The target is Immunity protein 50 from Bacillaceae.

Target sequence: MWNDYFSDDKFISMIYSNVPPLKNLRIEKIEISREGDRITIGFDLPMFPDKPPKKWLEKGYSTAFIEIDFFDIKEVNIQSNESSYRGDIEINKDNEADIFTVRIIGTVKTSIKAGVGIIQSVKGY

Starting nanobody, numbered sequentially along the chain: QVQLVESGGGLVQAGGSLRLSCAASESILSFVDVGWFRQAPGPEREFVATIYIRNNIAYYRNSVKGRFTISRDNAKNTVYLQMNNMKPEDTAVYYCAAYKAVRPDSFEYREYWGQGTQVTVSS

Here is the predicted structure of the unmutated complex.
């Protein structure tokens, strides 16, 4: 599953019995910062966790949101004719090149190649 | 405003070592990550290393793995870059950068960076 490429995926693995594939997602943001040295993608996971943190239940949260950071940017392409971004996200890591390859297919088309990828946060709302 | 001040740059012979410091004007526990990038002579700027505060995990560009180590001292609000076995291609201005949520519960973030410190590796 896509989370296996990340060195710190413990939280995501704890809250889902089966980590869902990244299909038909609401994509909140694609952010380019640090003068192009960081790219962050933020999106809703496709289903609420089956093993959510107790605080999420106490707060009445219904959605899991994830932010993934990329550094060592080799390539970025973002193309969109629409607002209200939705799509599939494909995340792979080439073991030989040690490169993350990210592709978003939907109302926004994105390609990213980066040497480093990190799950920054997983939050409820 | 967060301020970051780099220090520890200078001239070193190939094979030598330097330690860079990035002192923050506030607690580094409030940051997502603190890291380093460098700009060599010419237009290229490149990622070097970063450390994520939540889990204390460090990430490196491939060309510095095994030679460079990023660490932190929370009491001094400082992040360090230990650079060993330095090569002429490590010559650059090194910038510290930090990433922080605008508010504790916000999904909006800000980047902060310092003015840079020169590192020169002679052959």
């Amino acid at each position: 599953m896509w989370n296996d490429y990340f060195s710190d995926d413990k939280f995501i693995s704890m809250i889902y019995s089966n980590v869902p594939p990244l299909k038909n997602l609401r994509i909140e943001k694609i952010e380019i910062s640090r003068e192009g040295d960081r790219i962050t993608i933020g999106f809703d996971l496709p289903m609420f966790p089956d093993k959510p943190p107790k605080k999420w239940l106490e707060k009445g949260y219904s959605t899991a949101f994830i932010e993934i950071d990329f550094f060592d940017i080799k390539e970025v392409n973002i193309q969109s004719n629409e607002s209200s971004y939705r799509g599939d996200i494909e995340i792979n890591k080439d073991n030989e090149a040690d490169i993350f390859t990210v592709r978003i297919i939907g109302t926004v088309k994105t390609s990213i190649k980066a040497g480093v990828g990190i799950i920054q946060s997983v939050k409820g709302y | 405003q967060v301020q970051l001040v780099e220090s520890g740059g200078g001239l070193v012979q190939a094979g030598g070592s330097l330690r860079l410091s990035c002192a923050a004007s506030e607690s580094i526990l409030s940051f997502v990550d603190v890291g380093w990038f460098r700009q060599a002579p010419g237009p290229e700027r490149e990622f070097v290393a970063t450390i994520y505060i939540r889990n204390n995990i460090a990430y490196y560009r491939n060309s510095v793995k095994g030679r460079f180590t990023i660490s932190r001292d929370n009491a001094k609000n400082t992040v360090y870059l230990q650079m060993n076995n330095m090569k002429p291609e490590d010559t650059a201005v090194y910038y510290c950068a930090a990433y922080k949520a605008v508010r504790p519960d916000s999904f909006e973030y800000r980047e902060y960076w310092g003015q840079g410190t020169q590192v020169t590796v002679s052959s």

All structures and changes in binding described here were predicted by computer, and none was measured at the bench.

## Round 1: Y59K

The first change was Y59K, in the binder's CDR2. The tyrosine had hydrogen-bonded to the target's S7 and rested against V116 and I118.

This was expected to help, and the design became the running best. The lysine kept both hydrophobic contacts and formed a salt bridge with the target's D8, while the binder's R54, N55 and I57 picked up neighboring D9. Lysine probably suited the spot because its aliphatic stem could lie on the hydrophobic strand while its charged tip reached the acidic loop.

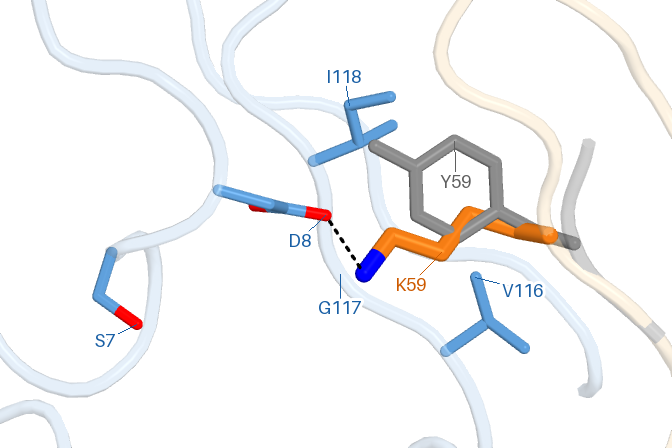
Y59K near the target's S7, D8, V116 and I118, with the old side chain gray, the new one orange and target residues blue. Throughout, dashed lines are the polar contacts of just the one model drawn; the text goes by what most predictions agree on, which may be fewer bonds.

## Round 2: K59F and E111W

K59F replaced the lysine that bridged to D8, while E111W, in CDR3, replaced a glutamate paired with the target's R34.

Together they were expected to hurt badly. F59 still lay on V116 and I118, and W111 met the target's S33, G36 and R38, but both salt bridges were gone, along with CDR2's hold on D9. Aromatic bulk apparently could not compensate, though the blame could not be divided between the two changes.

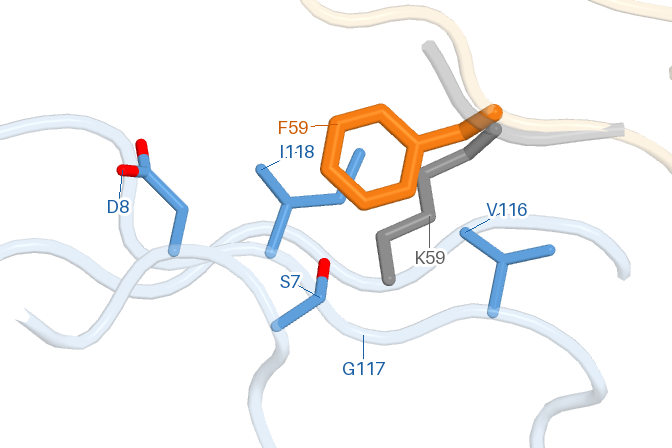
K59F beside the target's D8, V116 and I118.

## Round 3: F107R and E111Q

This round paired F107R with E111Q, both in CDR3. F107 had sat against the target's F65 and K123, and E111 had its salt bridge to R34.

The pair was expected to help and was carried forward. R107 kept the F65 contact, gained a salt bridge to E28 and made a backbone hydrogen bond to K29, despite the like charge of the target's R26 nearby. Q111 only grazed R38. The new charge pair was a plausible source of the gain, but neither change was tried alone.

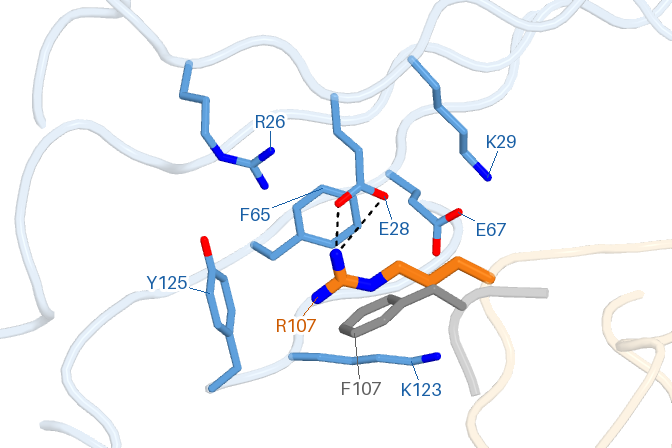
F107R among the target's R26, E28, K29 and F65.

## Round 4: N55Y, I57N and Y109H

N55Y and I57N altered CDR2, where N55 had hydrogen-bonded to D9 and I57 had leaned on D8, D9 and I118. Y109H replaced a CDR3 tyrosine hydrogen-bonded to the target's E67 and Q120.

The combination was expected to hurt. Y55 found no stable partner, N57 held only a hydrogen bond to D8, and H109 made just glancing contacts. The binder's R54 also lost D9 and its hydrogen bonds to the backbone of I119 and Q120, so a loosened CDR2 may explain the setback.

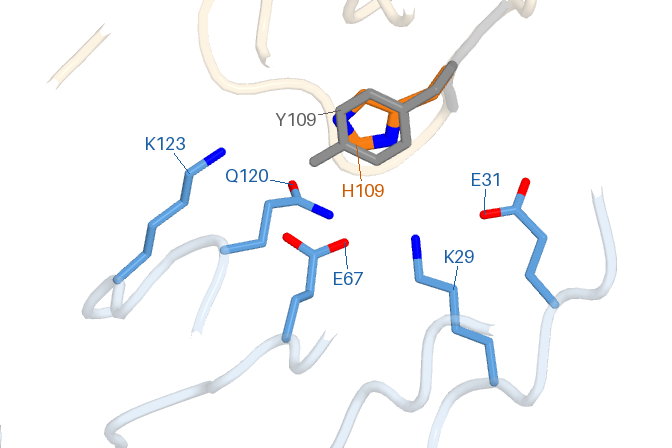
Y109H near the target's K29, E67 and Q120.

## Round 5: V32T, Y109L and Q111E

V32T changed a CDR1 valine lying against the target's Q120. With it came Y109L, replacing the tyrosine bonded to E67 and Q120, and Q111E, restoring glutamate where glutamine had grazed R38.

These changes were expected to help, and all three joined the running best. T32 stayed on Q120, L109 only brushed R38 and Q120, and E111 hydrogen-bonded to S33, although close to the target's acidic E35. The framework residue F47 gained contact with D37, including a backbone hydrogen bond. The contacts did not clearly explain the gain, but the hydrogen bonds of Y109 were evidently dispensable in this combination.

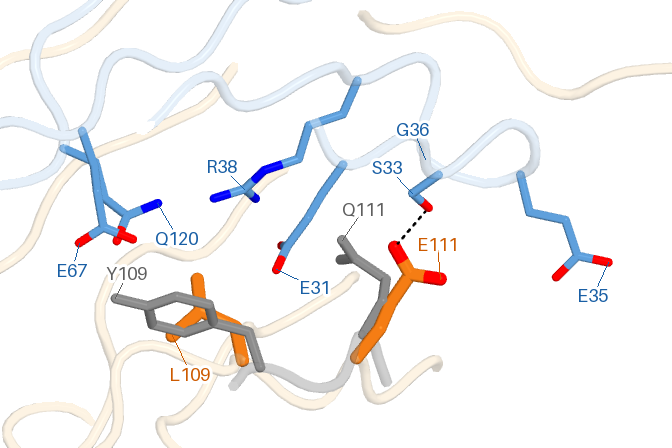
Y109L and Q111E with the target's S33, E35, R38, E67 and Q120.

## Round 6: D33E

D33E lengthened an acidic CDR1 side chain by one methylene. The aspartate had formed a salt bridge with the target's R38, close to D69.

Modest as it looked, the change was expected to hurt severely, and the nanobody could no longer be placed reliably on the target. Perhaps only the shorter side chain could meet R38 without pressing its charge toward D69.

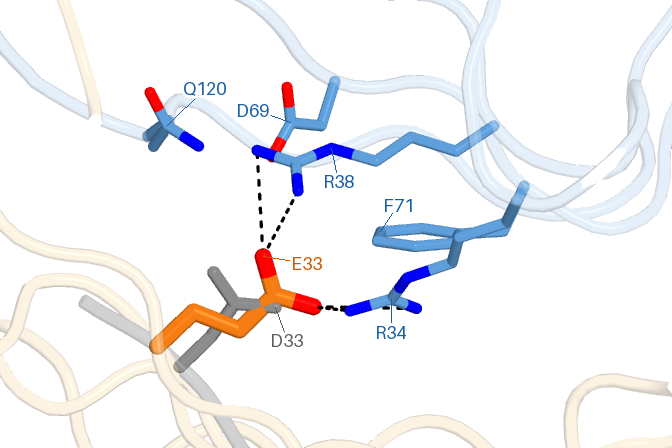
D33E near the target's R38 and D69.

## Round 7: V34M, K59Y and L109Y

V34M changed a CDR1 residue with no lasting target contact. K59Y and L109Y restored two original tyrosines, replacing the lysine paired with D8 and the leucine beside R38 and Q120.

The set was expected to hurt. M34 also stayed clear of the target, while Y109 hydrogen-bonded to E67, Q120 and K123. Y59 returned to S7, and the binder's R54 and N55 moved from D9 back to D8. Reversing the CDR2 arrangement from round 1 may have outweighed the added hydrogen bonds.

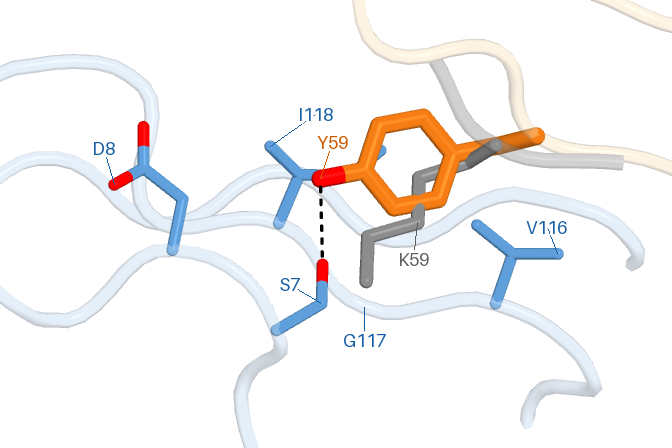
K59Y with the target's S7, D8, V116 and I118.

## Round 8: I57Q, K59Y and R107F

I57Q replaced the isoleucine lying on D8, D9 and I118. It came with K59Y and R107F, at the residues that bridged to the target's D8 and E28, respectively.

This trio was expected to hurt as well. Q57 scarcely reached S7 and D8, Y59 kept only its hydrophobic contacts, and F107 settled against F65 and K123. R54 lost D9 too. Giving up several charge pairs with target acids was a likely cause, though no single change could be blamed.

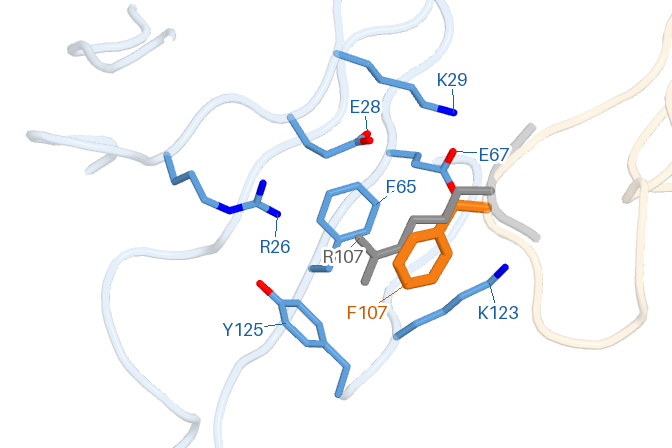
R107F near the target's E28, F65 and K123.

## Round 9: R54E and L109I

R54E reversed the charge of the CDR2 arginine that paired with D9 and hydrogen-bonded to the backbone of I119 and Q120. L109I altered the leucine brushing R38 and Q120.

The two were expected to hurt. E54 made no lasting contact, N55 lost D9, and I109 only skimmed Q120. The charge reversal seemed the likelier cause, since glutamate would be repelled by the acidic loop and cannot donate hydrogen bonds to backbone carbonyls.

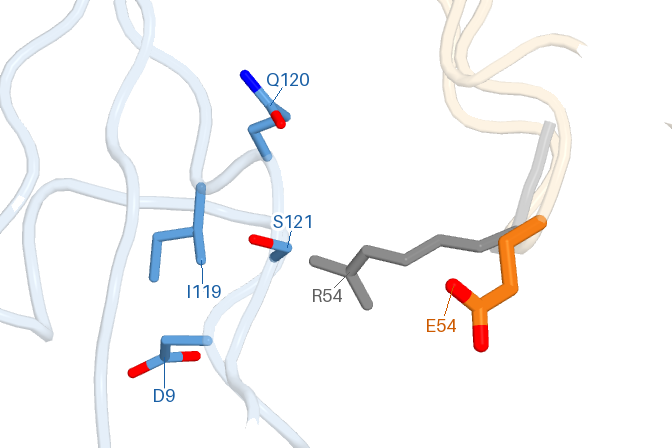
R54E beside the target's D9, I119 and Q120.

## Round 10: T32G, Y52M and R54Y

T32G removed the side chain resting on Q120, and R54Y replaced the arginine linking D9 to the target's backbone. Y52M changed a CDR2 tyrosine that hydrogen-bonded to D69 and also lay against F71, I118 and Q120.

The three were expected to hurt a great deal, and the nanobody shifted on the target. G32 hardly met Q120, Y54 had no stable partner, and M52 kept only I118 and Q120. Losing two well-connected CDR2 side chains at once probably let the pose slip.

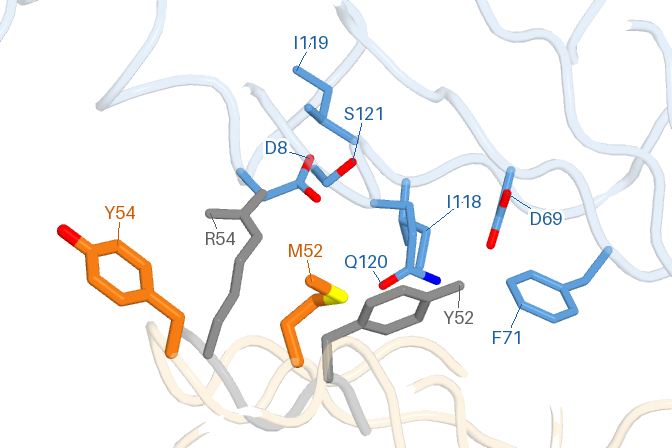
Y52M and R54Y with the target's D69, F71, I118, I119 and Q120.

## Round 11: K59Y

Here K59Y was made alone, replacing the lysine that spanned V116, I118 and D8.

By itself it was expected to hurt. The tyrosine kept the hydrophobic contacts and bonded to S7, but the D8 salt bridge disappeared, and R54 lost both D9 and the I119 backbone. Mirroring round 1, this suggested that the lysine supplied a useful charge and also helped position the rest of CDR2.

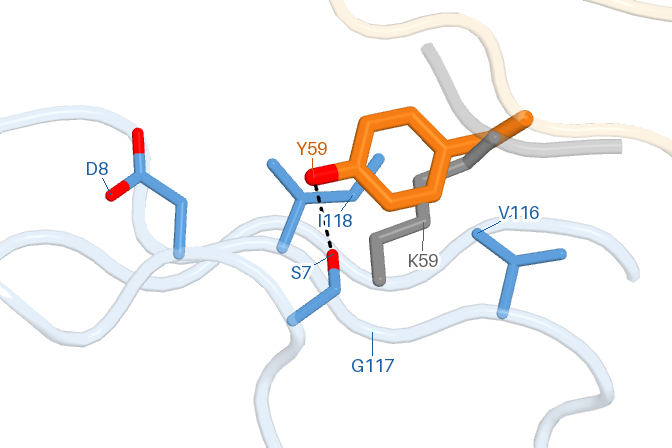
K59Y next to the target's S7, D8, V116 and I118.

## Round 12: D33E, R107L and L109F

D33E, at the aspartate paired with R38, was combined with R107L and L109F. R107 had engaged E28, K29 and F65, whereas L109 had only light contact with R38 and Q120.

This design was expected to hurt binding heavily, and no dependable pose emerged. Since D33E had done the same alone, the result said little about the two CDR3 changes.

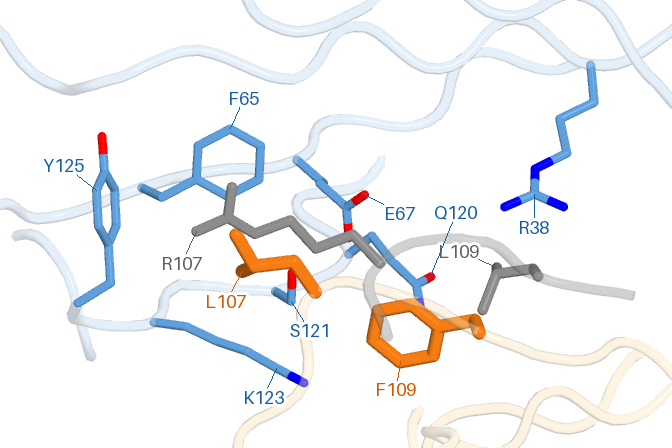
R107L and L109F near the target's R38, F65 and Q120.

## Round 13: Y52L and K59H

Y52L replaced the tyrosine spanning D69, F71, I118 and Q120, and K59H replaced the lysine paired with D8.

The pair was expected to hurt greatly. L52 touched only I118, H59 stayed on V116 and I118 without a salt bridge, and R54 and N55 let go of D9. Leucine lacks tyrosine's reach and hydroxyl, and histidine is short and mostly uncharged, so both plausibly contributed.

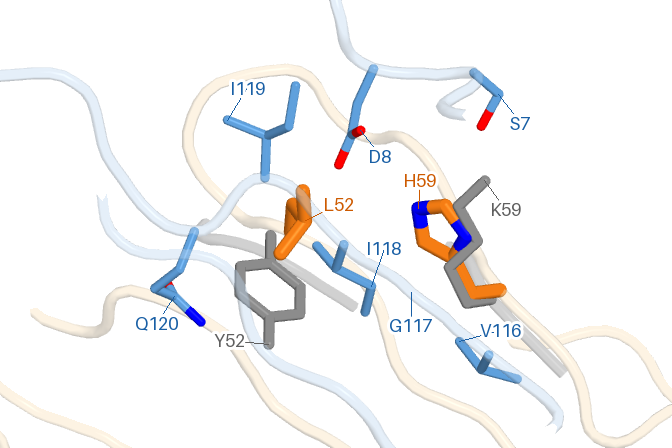
Y52L and K59H near the target's D8, V116, I118 and Q120.

## Round 14: T50S

T50S removed one methyl group from a CDR2 threonine sitting against the target's F71.

Even this small trim was expected to hurt. Serine hardly reached F71, and the binder's F47 stopped packing against D37. The methyl probably filled space beside the aromatic ring.

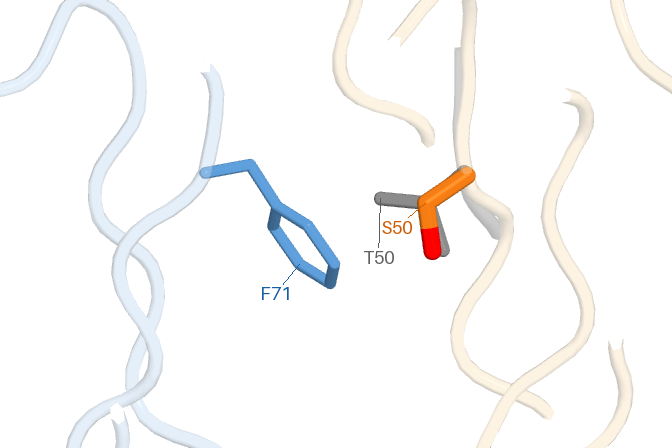
T50S against the target's F71.

## Round 15: T32P, T50S and Y99S

T32P and T50S changed the threonines on Q120 and F71, while Y99S shortened a CDR3 tyrosine lying against the target's R38.

A large loss followed: the changes were expected to hurt so much that no credible complex was found. T50S alone had cost less, pointing to added damage from T32P, Y99S or both. Proline may have distorted CDR1 next to D33, and serine may have been too small to reach R38.

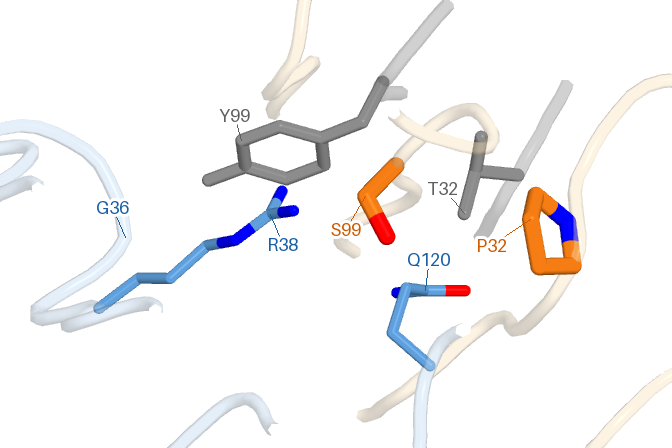
Y99S and T32P with the target's G36, R38 and Q120.

## Round 16: I57Q, R107F and E111D

I57Q and R107F replaced the isoleucine on D8, D9 and I118 and the arginine paired with E28. E111D shortened the glutamate hydrogen-bonded to S33.

Taken together, they were expected to hurt. Q57 bonded to D8 and still touched I118, F107 lay on F65 and K123, and D111 had no steady contact. Losing the links to E28 and S33 was a reasonable explanation, though neither loss was isolated.

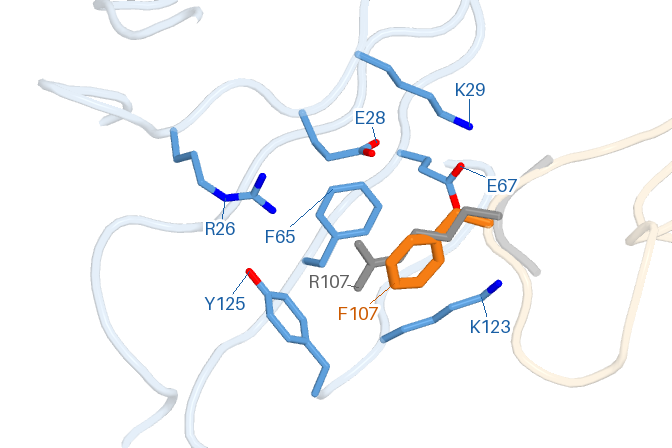
R107F beside the target's E28, K29, F65 and K123.

## What the predictions favor

The best design was the one from round 5, carrying V32T, Y59K, F107R and Y109L. It had a confidently modelled interface and was predicted to bind far better than the starting nanobody.

Final sequence: QVQLVESGGGLVQAGGSLRLSCAASESILSFTDVGWFRQAPGPEREFVATIYIRNNIAKYRNSVKGRFTISRDNAKNTVYLQMNNMKPEDTAVYYCAAYKAVRPDSRELREYWGQGTQVTVSS

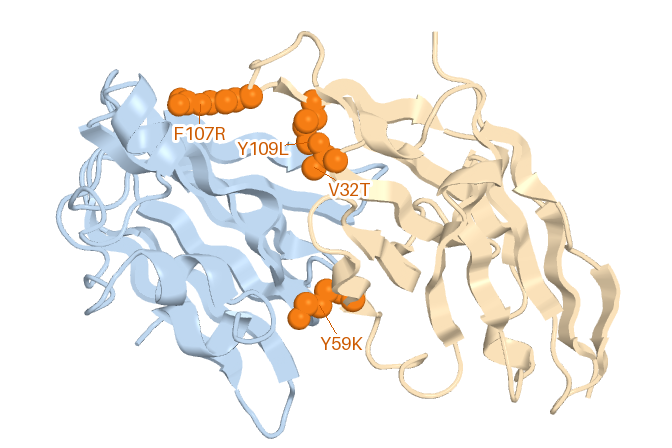
The final complex, with the target pale blue, the binder pale orange and side chains differing from the start as orange spheres.

The predictions favored a binder that met the target's acidic residues with long, basic side chains. The clearest case was K59, reaching across V116 and I118 to D8. R54 at D9 and R107 at E28 fitted the same pattern, although they were only changed alongside other residues. Around the target's F71 and I118, the preference was for close packing from the binder's T50, Y52 and I57, with the Y52 hydroxyl bonded to D69. The target's R38 was best met by the short acid D33, with Y99 alongside. Position 109 needed little contact, and leucine served there.

The predictions argued most directly against glutamate at 33, serine at 50 and tyrosine at 59. From combined changes, they also discouraged other rings at 59, loss of the arginine at 54 and non-aromatic replacements for Y52.